Target, a DUF4292 domain-containing protein from a Myxococcales bacterium: MRRLFAIGLVALSACLESPQSEVAYSAFATSDLASSFEANGIRVRLSRAEFAFGPAYFCAASSGSSALCKSALGEIVQVSRIDLLAPGPQALGTVKGFTGQVRSVSYDLGLHWFDTSFAVEPSSTAPEAHSMVFEGTLARVGEPEEGFRLVVDVVPQYHGQRAVPTAPAEAEIADERTKLTVALTPEAWLRQIDFDAVLRTAKRPIVLDTKSPAHDAVLVGLKVARPPEFRFSRL

Starting binder, a nanobody numbered sequentially along its chain: QVQLVESGGGLVQPGGRLRLSCAASGFTSYISGYQWYRQSPGTERELVAAILTADDLTDYGDSVKGRFTISRDNAKTTVYLEMNSLKPEDTATYYCSAKFLMINYWGRGTQVTVSS

Predicted starting complex, target first:
Amino acid sequence: MRRLFAIGLVALSACLESPQSEVAYSAFATSDLASSFEANGIRVRLSRAEFAFGPAYFCAASSGSSALCKSALGEIVQVSRIDLLAPGPQALGTVKGFTGQVRSVSYDLGLHWFDTSFAVEPSSTAPEAHSMVFEGTLARVGEPEEGFRLVVDVVPQYHGQRAVPTAPAEAEIADERTKLTVALTPEAWLRQIDFDAVLRTAKRPIVLDTKSPAHDAVLVGLKVARPPEFRFSRL
Amino acid sequence: QVQLVESGGGLVQPGGRLRLSCAASGFTSYISGYQWYRQSPGTERELVAAILTADDLTDYGDSVKGRFTISRDNAKTTVYLEMNSLKPEDTATYYCSAKFLMINYWGRGTQVTVSS
Repeated sequence: MRRLFAIGLVALSACLESPQSEVAYSAFATSDLASSFEANGIRVRLSRAEFAFGPAYFCAASSGSSALCKSALGEIVQVSRIDLLAPGPQALGTVKGFTGQVRSVSYDLGLHWFDTSFAVEPSSTAPEAHSMVFEGTLARVGEPEEGFRLVVDVVPQYHGQRAVPTAPAEAEIADERTKLTVALTPEAWLRQIDFDAVLRTAKRPIVLDTKSPAHDAVLVGLKVARPPEFRFSRL
Repeated sequence: QVQLVESGGGLVQPGGRLRLSCAASGFTSYISGYQWYRQSPGTERELVAAILTADDLTDYGDSVKGRFTISRDNAKTTVYLEMNSLKPEDTATYYCSAKFLMINYWGRGTQVTVSS
């Protein structure tokens, strides 16, 4: 009775990986955000919407696994400040690494706590040392506009871990004809805010800091309801 | 493959100074950070100083803050550790490290001995 062709197959598979080649390919962000929208009878007008992205690490480990990525197939080391109100794609820099199968991404939003850092630190490109800054006005129908400012921090929970330790990103990276698009839907994040409650309860001037319910609402939007999507395409 | 070669270690009296150098070759334009670690016999390797290549942000361990400075020479891909006000407690093997794709690459180390 034959027993162990299964053992031989496993060993053979472990030894027959495809050759890796160095690659470098461009990354961009897109933003789906109108400068004016209504939420719960409140008109929101935005004059500033800034977002920090990076660094990011693209990994062969599946997202949602308890085993975090120990080595990356590609990285963006640059932290980029993105104007969420600007039309069209905005550069995130270059993904540098090797060919292979990407299955997940881990990334920061401008606040990092590397294993080589003794504390959480903002990147120099993070808007005012935050992950996001929004400014604009709020108005009930038929009432004067009131200014508001909102800051949002996406903070690494653990030393040496990214602020978003794992998220889906699926692609076979074969060559430099690859393009990465990070699709952002910040209007969906802002719509998590109860703007009626903000107008009823906030002191003037309206400044929504990292302790506010509005901050936590945006985090729910970004981390759970409508996370950034990592889309790979070929040129 | 990244290769790292440390130099500049030696014997020095307490209160003295040394400058360690780390010459990097290989995928040096891809390196995201450089670090200095140290290790005494029977202890775990300890982070001393770090520098990120994207924005030259530096950080230091509490025991060396204010005495040691990490820097780099972009033209030569060399990383330095300036060590001032040296103490007997600074006696260790000092290792240069470079990070690429979440992996640390290590030099062989250079010995620093602070003794009267």

The site combines target strands, including G74, E75 and K96, with loops around E22, C69–A72 and H112–E121. The binder meets it mainly through its three variable loops, CDR1, CDR2 and CDR3. Every structure and outcome here is a model's prediction, not an experimental result. Each round mutates the template, the best design so far.

## Round 1: position 101

Which is predicted to bind more strongly, L101I or the template? The template.

In CDR3, L101 packs against target A72, G74, E75, G97 and F98, and its backbone hydrogen-bonds to A72 and E75. The variant has no reliable pose. Isoleucine branches next to the backbone and may crowd those bonds.

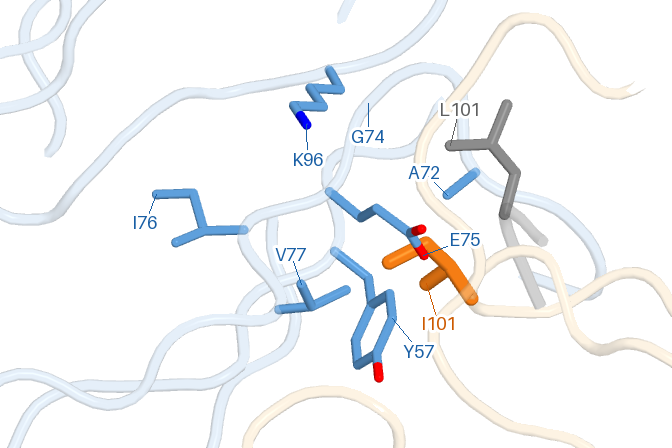
L101I laid onto the earlier pose near target A72, G74 and E75, with the old side chain gray, the new one orange and target residues blue. These views use one predicted model apiece and draw its polar contacts as dashes; the description keeps to bonds found in a majority of the models.

## Round 2: positions 30 and 102

Should Y30D/M102F be expected to bind worse than the template? Yes, worse.

Y30 in CDR1 rests on target K96, while M102 in CDR3 fits against Y57, C69, S71 and A72. The model cannot place the variant confidently. Aspartate adds charge and phenylalanine rigid bulk, and either could be responsible.

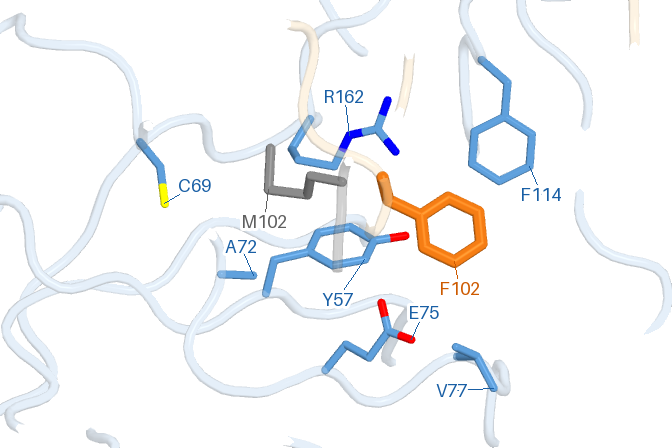
M102F with target Y57, C69 and A72.

## Round 3: position 101

Does L101G improve predicted affinity? No, it lowers it.

Again no dependable pose emerges. Glycine removes the side chain lying against target G97 and F98 and loosens the backbone. Together with round 1, this suggests that leucine's particular shape matters.

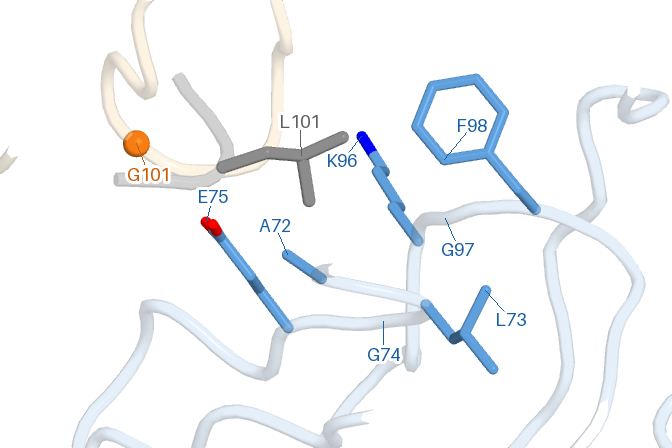
L101G with target A72, E75, G97 and F98.

## Round 4: position 100

Does predicted binding survive F100R intact? Yes, and it improves.

F100 in CDR3 packs on target F98, whereas arginine forms a salt bridge with target E22. That charge pairing probably helps, though binder L52 also gains contact with H112, and L57 and D59 with F114. F100R joins the template.

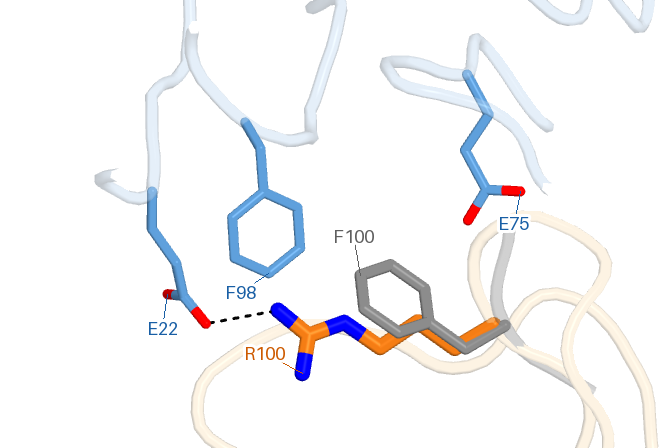
F100R with target E22, E75 and F98.

## Round 5: position 57

How does L57K rank against the template in predicted binding? They look equivalent.

L57 in CDR2 lies against target H112, F114 and E121. Lysine gives up H112 and F114 for a salt bridge to E121 and a hydrogen bond to the P122 backbone. Some contacts elsewhere also lapse, so gains and losses may cancel. The template keeps leucine.

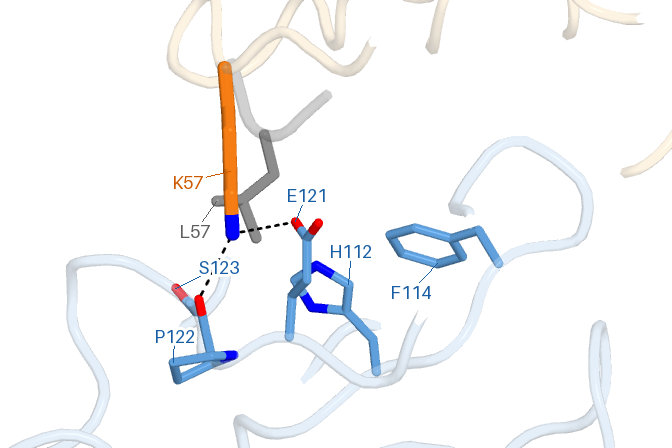
L57K with target H112, F114, E121 and P122.

## Round 6: position 30

Is Y30F likely to bind worse than the template? Yes, it is predicted to be weaker.

Binder Y30 packs on target V77 and K96. Without its hydroxyl, the ring keeps K96 but trades V77 for E22 and G97, and binder T28 loses its hydrogen bond to E22. A wholly nonpolar side chain may sit poorly among these charges.

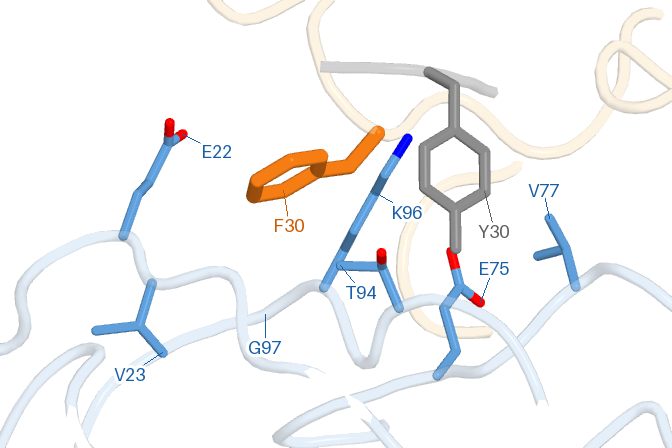
Y30F with target E22, V77, K96 and G97.

## Round 7: position 28

Does T28V give better computed affinity? No, far poorer.

T28 in CDR1 hydrogen-bonds to target E22. Valine has nearly the same shape but no hydroxyl, and the variant's placement is uncertain. The hydroxyl therefore seems important, whether for that bond or for the loop's own shape.

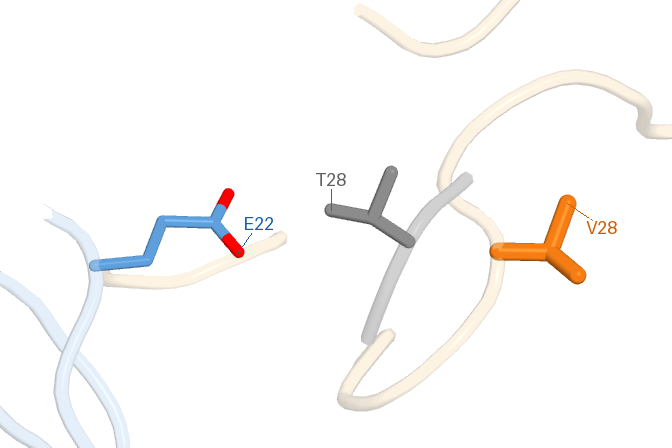
T28V laid onto the earlier pose beside target E22.

## Round 8: position 32

Does modelled binding hold up under S32R? No, it weakens.

The small S32 in CDR1 sits against target V77. With arginine, the model finds no convincing pose. A long, charged side chain is plausibly a poor fit beside this hydrophobic neighbor.

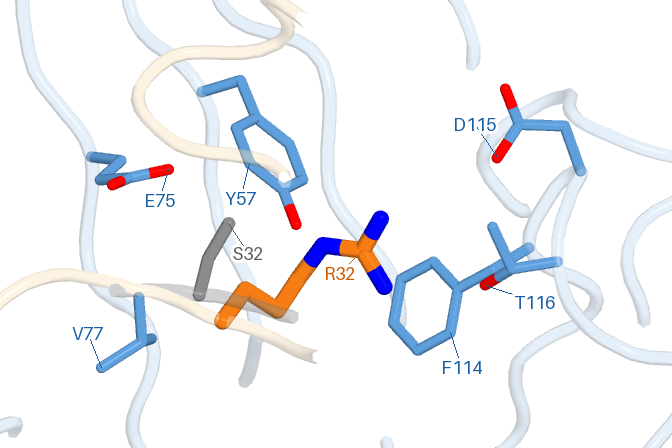
S32R with target E75, V77 and F114.

## Round 9: positions 57 and 104

Between L57H/N104L and the template, which is the stronger predicted binder? The variant.

Histidine at binder 57 leaves target H112 and F114, stays against E121 and adds a hydrogen bond to it. In CDR3, N104 has no steady target contact, and leucine only grazes T116. Binder D55 and D59 lose some contacts. A polar group suits E121 chemically, but neither mutation is tested alone, so the credit cannot be assigned. Both enter the template.

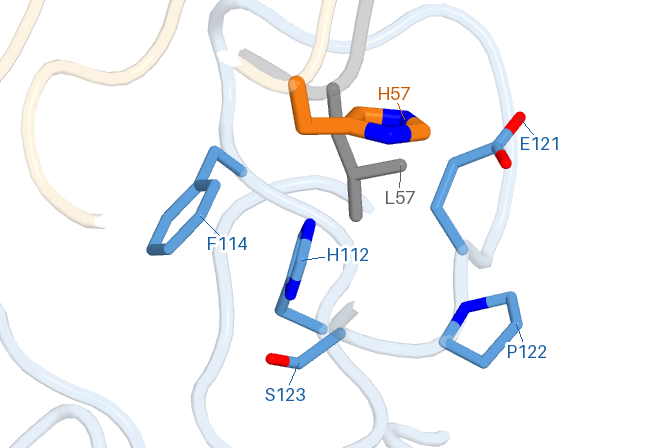
L57H with target H112, F114 and E121.

## Round 10: positions 28 and 101

Should we expect T28L/L101I to bind worse than the template? Yes, much worse.

The pair removes the hydroxyl that bonds to target E22 and reshapes the side chain beside target A72 and E75, leaving no trustworthy pose. Both changes echo earlier losses, but their shares here are unknown.

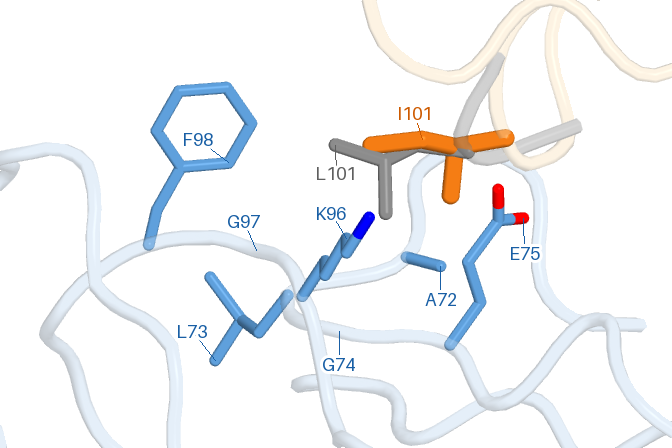
L101I with target A72, E75 and F98.

## Round 11: position 31

Does I31F raise predicted affinity? Yes, by a large margin.

Neither side chain at this CDR1 position touches the target steadily, and neighboring Y30 even loses a hydrogen bond to the target's K96 backbone. The contacts do not explain the gain. Perhaps the ring steadies the loop from within the binder. I31F is carried forward.

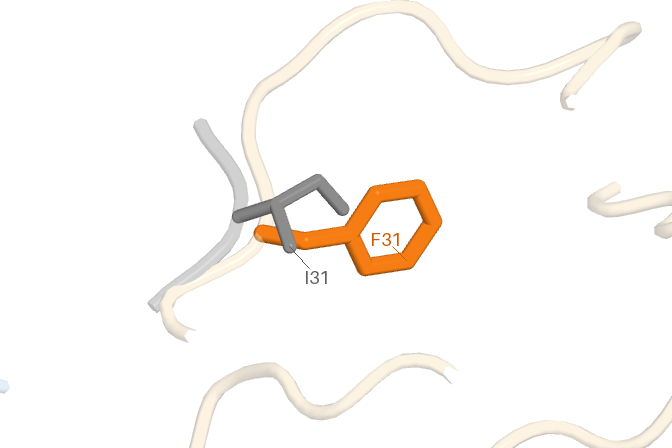
I31F, with no target residue close enough to be drawn.

## Round 12: position 30

Does predicted binding come through Y30Q intact? Yes, it is about the same.

Binder Y30 now hydrogen-bonds to target E75 and packs on E75 and K96, while glutamine merely brushes E75. Those contacts thus appear dispensable in this template. Given the loss with phenylalanine, a polar tip may matter more than a ring. The template retains tyrosine.

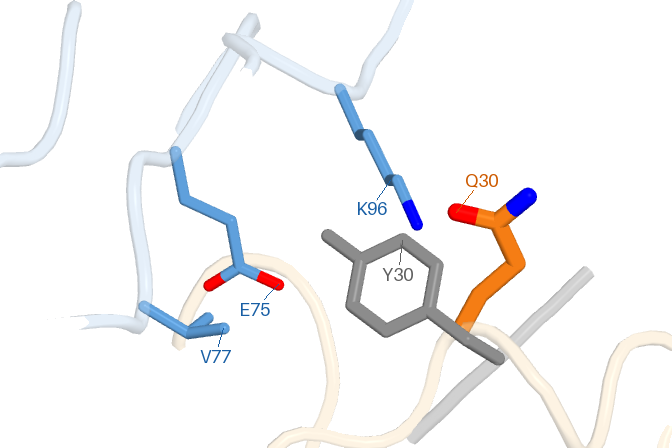
Y30Q with target E75, V77 and K96.

## Round 13: positions 28 and 102

Which does the model favor for binding, T28H/M102I or the template? The template, by far.

Binder T28 is by now only marginally in touch with target E22, while M102 nestles against Y57 and C69–A72. The variant cannot be positioned with confidence. Histidine's bulk or the loss of methionine's flexible reach could be the cause.

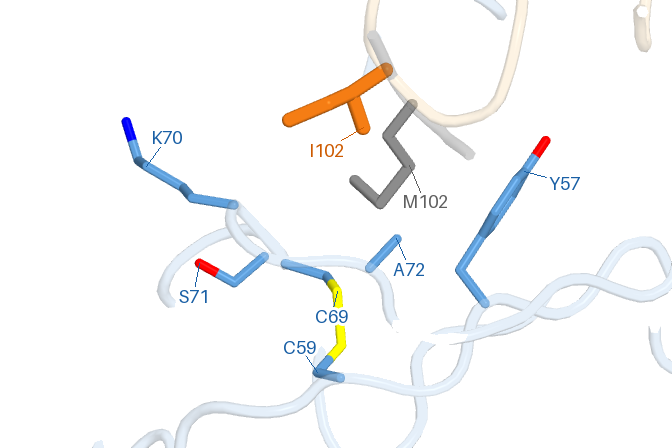
M102I with target Y57, C69, K70, S71 and A72.

## Round 14: position 59

Would D59E be expected to bind worse than the template? Yes, far worse.

D59 in CDR2 packs on target F118 and hydrogen-bonds to its backbone, despite the like charge of E121 nearby. The longer glutamate moves to F114 and T116, hydrogen-bonding to the latter, and binder Q35 loses its hold on T116. Binder D55 and H57 gain contacts, but these apparently cannot replace the fit at F118.

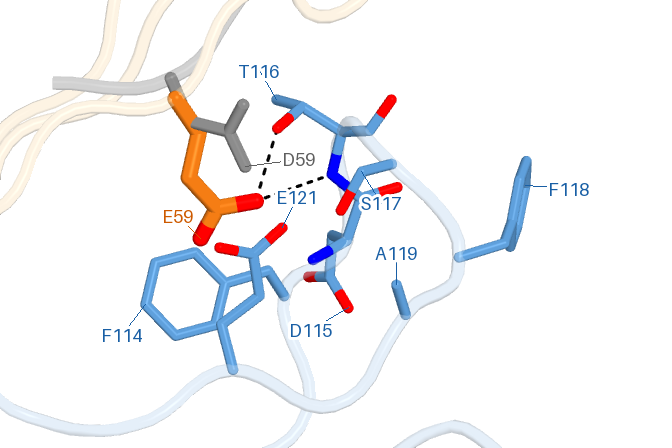
D59E with target F114, T116, F118 and E121.

## Round 15: positions 30 and 59

Does Y30N/D59K offer better predicted affinity? No, much poorer.

Asparagine at binder 30 leaves target E75 and hydrogen-bonds to K96. Lysine at 59 packs on F114 and turns the like-charge encounter with E121 into a salt bridge, but abandons F118. That shared loss with round 14 points to F118, although Y30N may contribute too.

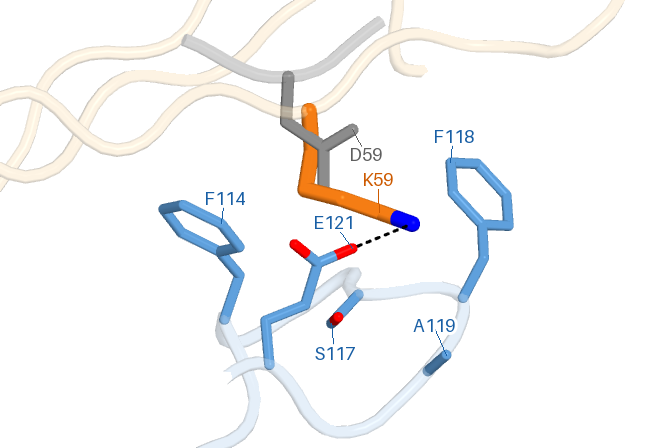
D59K with target F114, F118 and E121.

## The resulting design

The best design carries I31F/L57H/F100R/N104L. It has a confidently modelled interface and is predicted to bind far better than the starting nanobody.

Its sequence: QVQLVESGGGLVQPGGRLRLSCAASGFTSYFSGYQWYRQSPGTERELVAAILTADDHTDYGDSVKGRFTISRDNAKTTVYLEMNSLKPEDTATYYCSAKRLMILYWGRGTQVTVSS

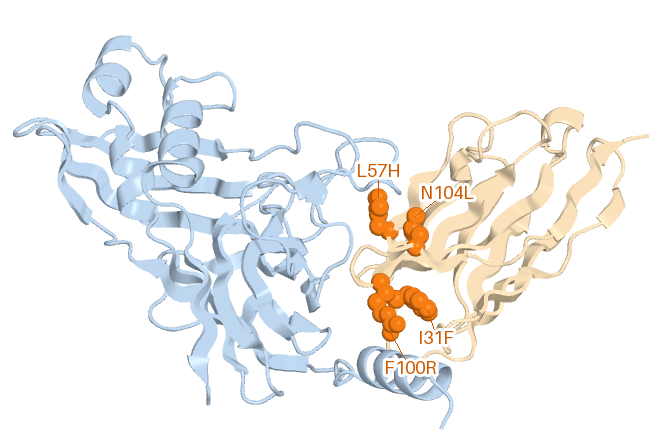
The whole final complex, with the target pale blue, the binder pale orange and side chains that differ from the start as orange spheres.

## What this target wants

The predictions favor a CDR3 with leucine at 101, pairing its backbone with target A72 and E75. Beside it, M102 fits against Y57 and C69–A72, though it is only ever replaced alongside another mutation. Positive side chains meet the target's acids: R100 reaches E22, and the untested K99 reaches D115.

On the target's H112–E121 loop, the predictions favor a short aspartate at binder 59, bonded to the F118 backbone, with Q35, L47 and L52 packing nearby. Position 57 is more permissive: lysine matches leucine, and histidine arrives in an improved pair. In CDR1, the preferences are threonine at 28, tyrosine or glutamine at 30, a small residue at 32, and phenylalanine at 31 despite its lack of steady target contact.

The changes to avoid are isoleucine or glycine at 101, a longer side chain at 59, arginine at 32, and removing the hydroxyl at 28 or 30 with nothing polar in its place. A new salt bridge or hydrogen bond does not guarantee better predicted binding when it displaces an existing fit.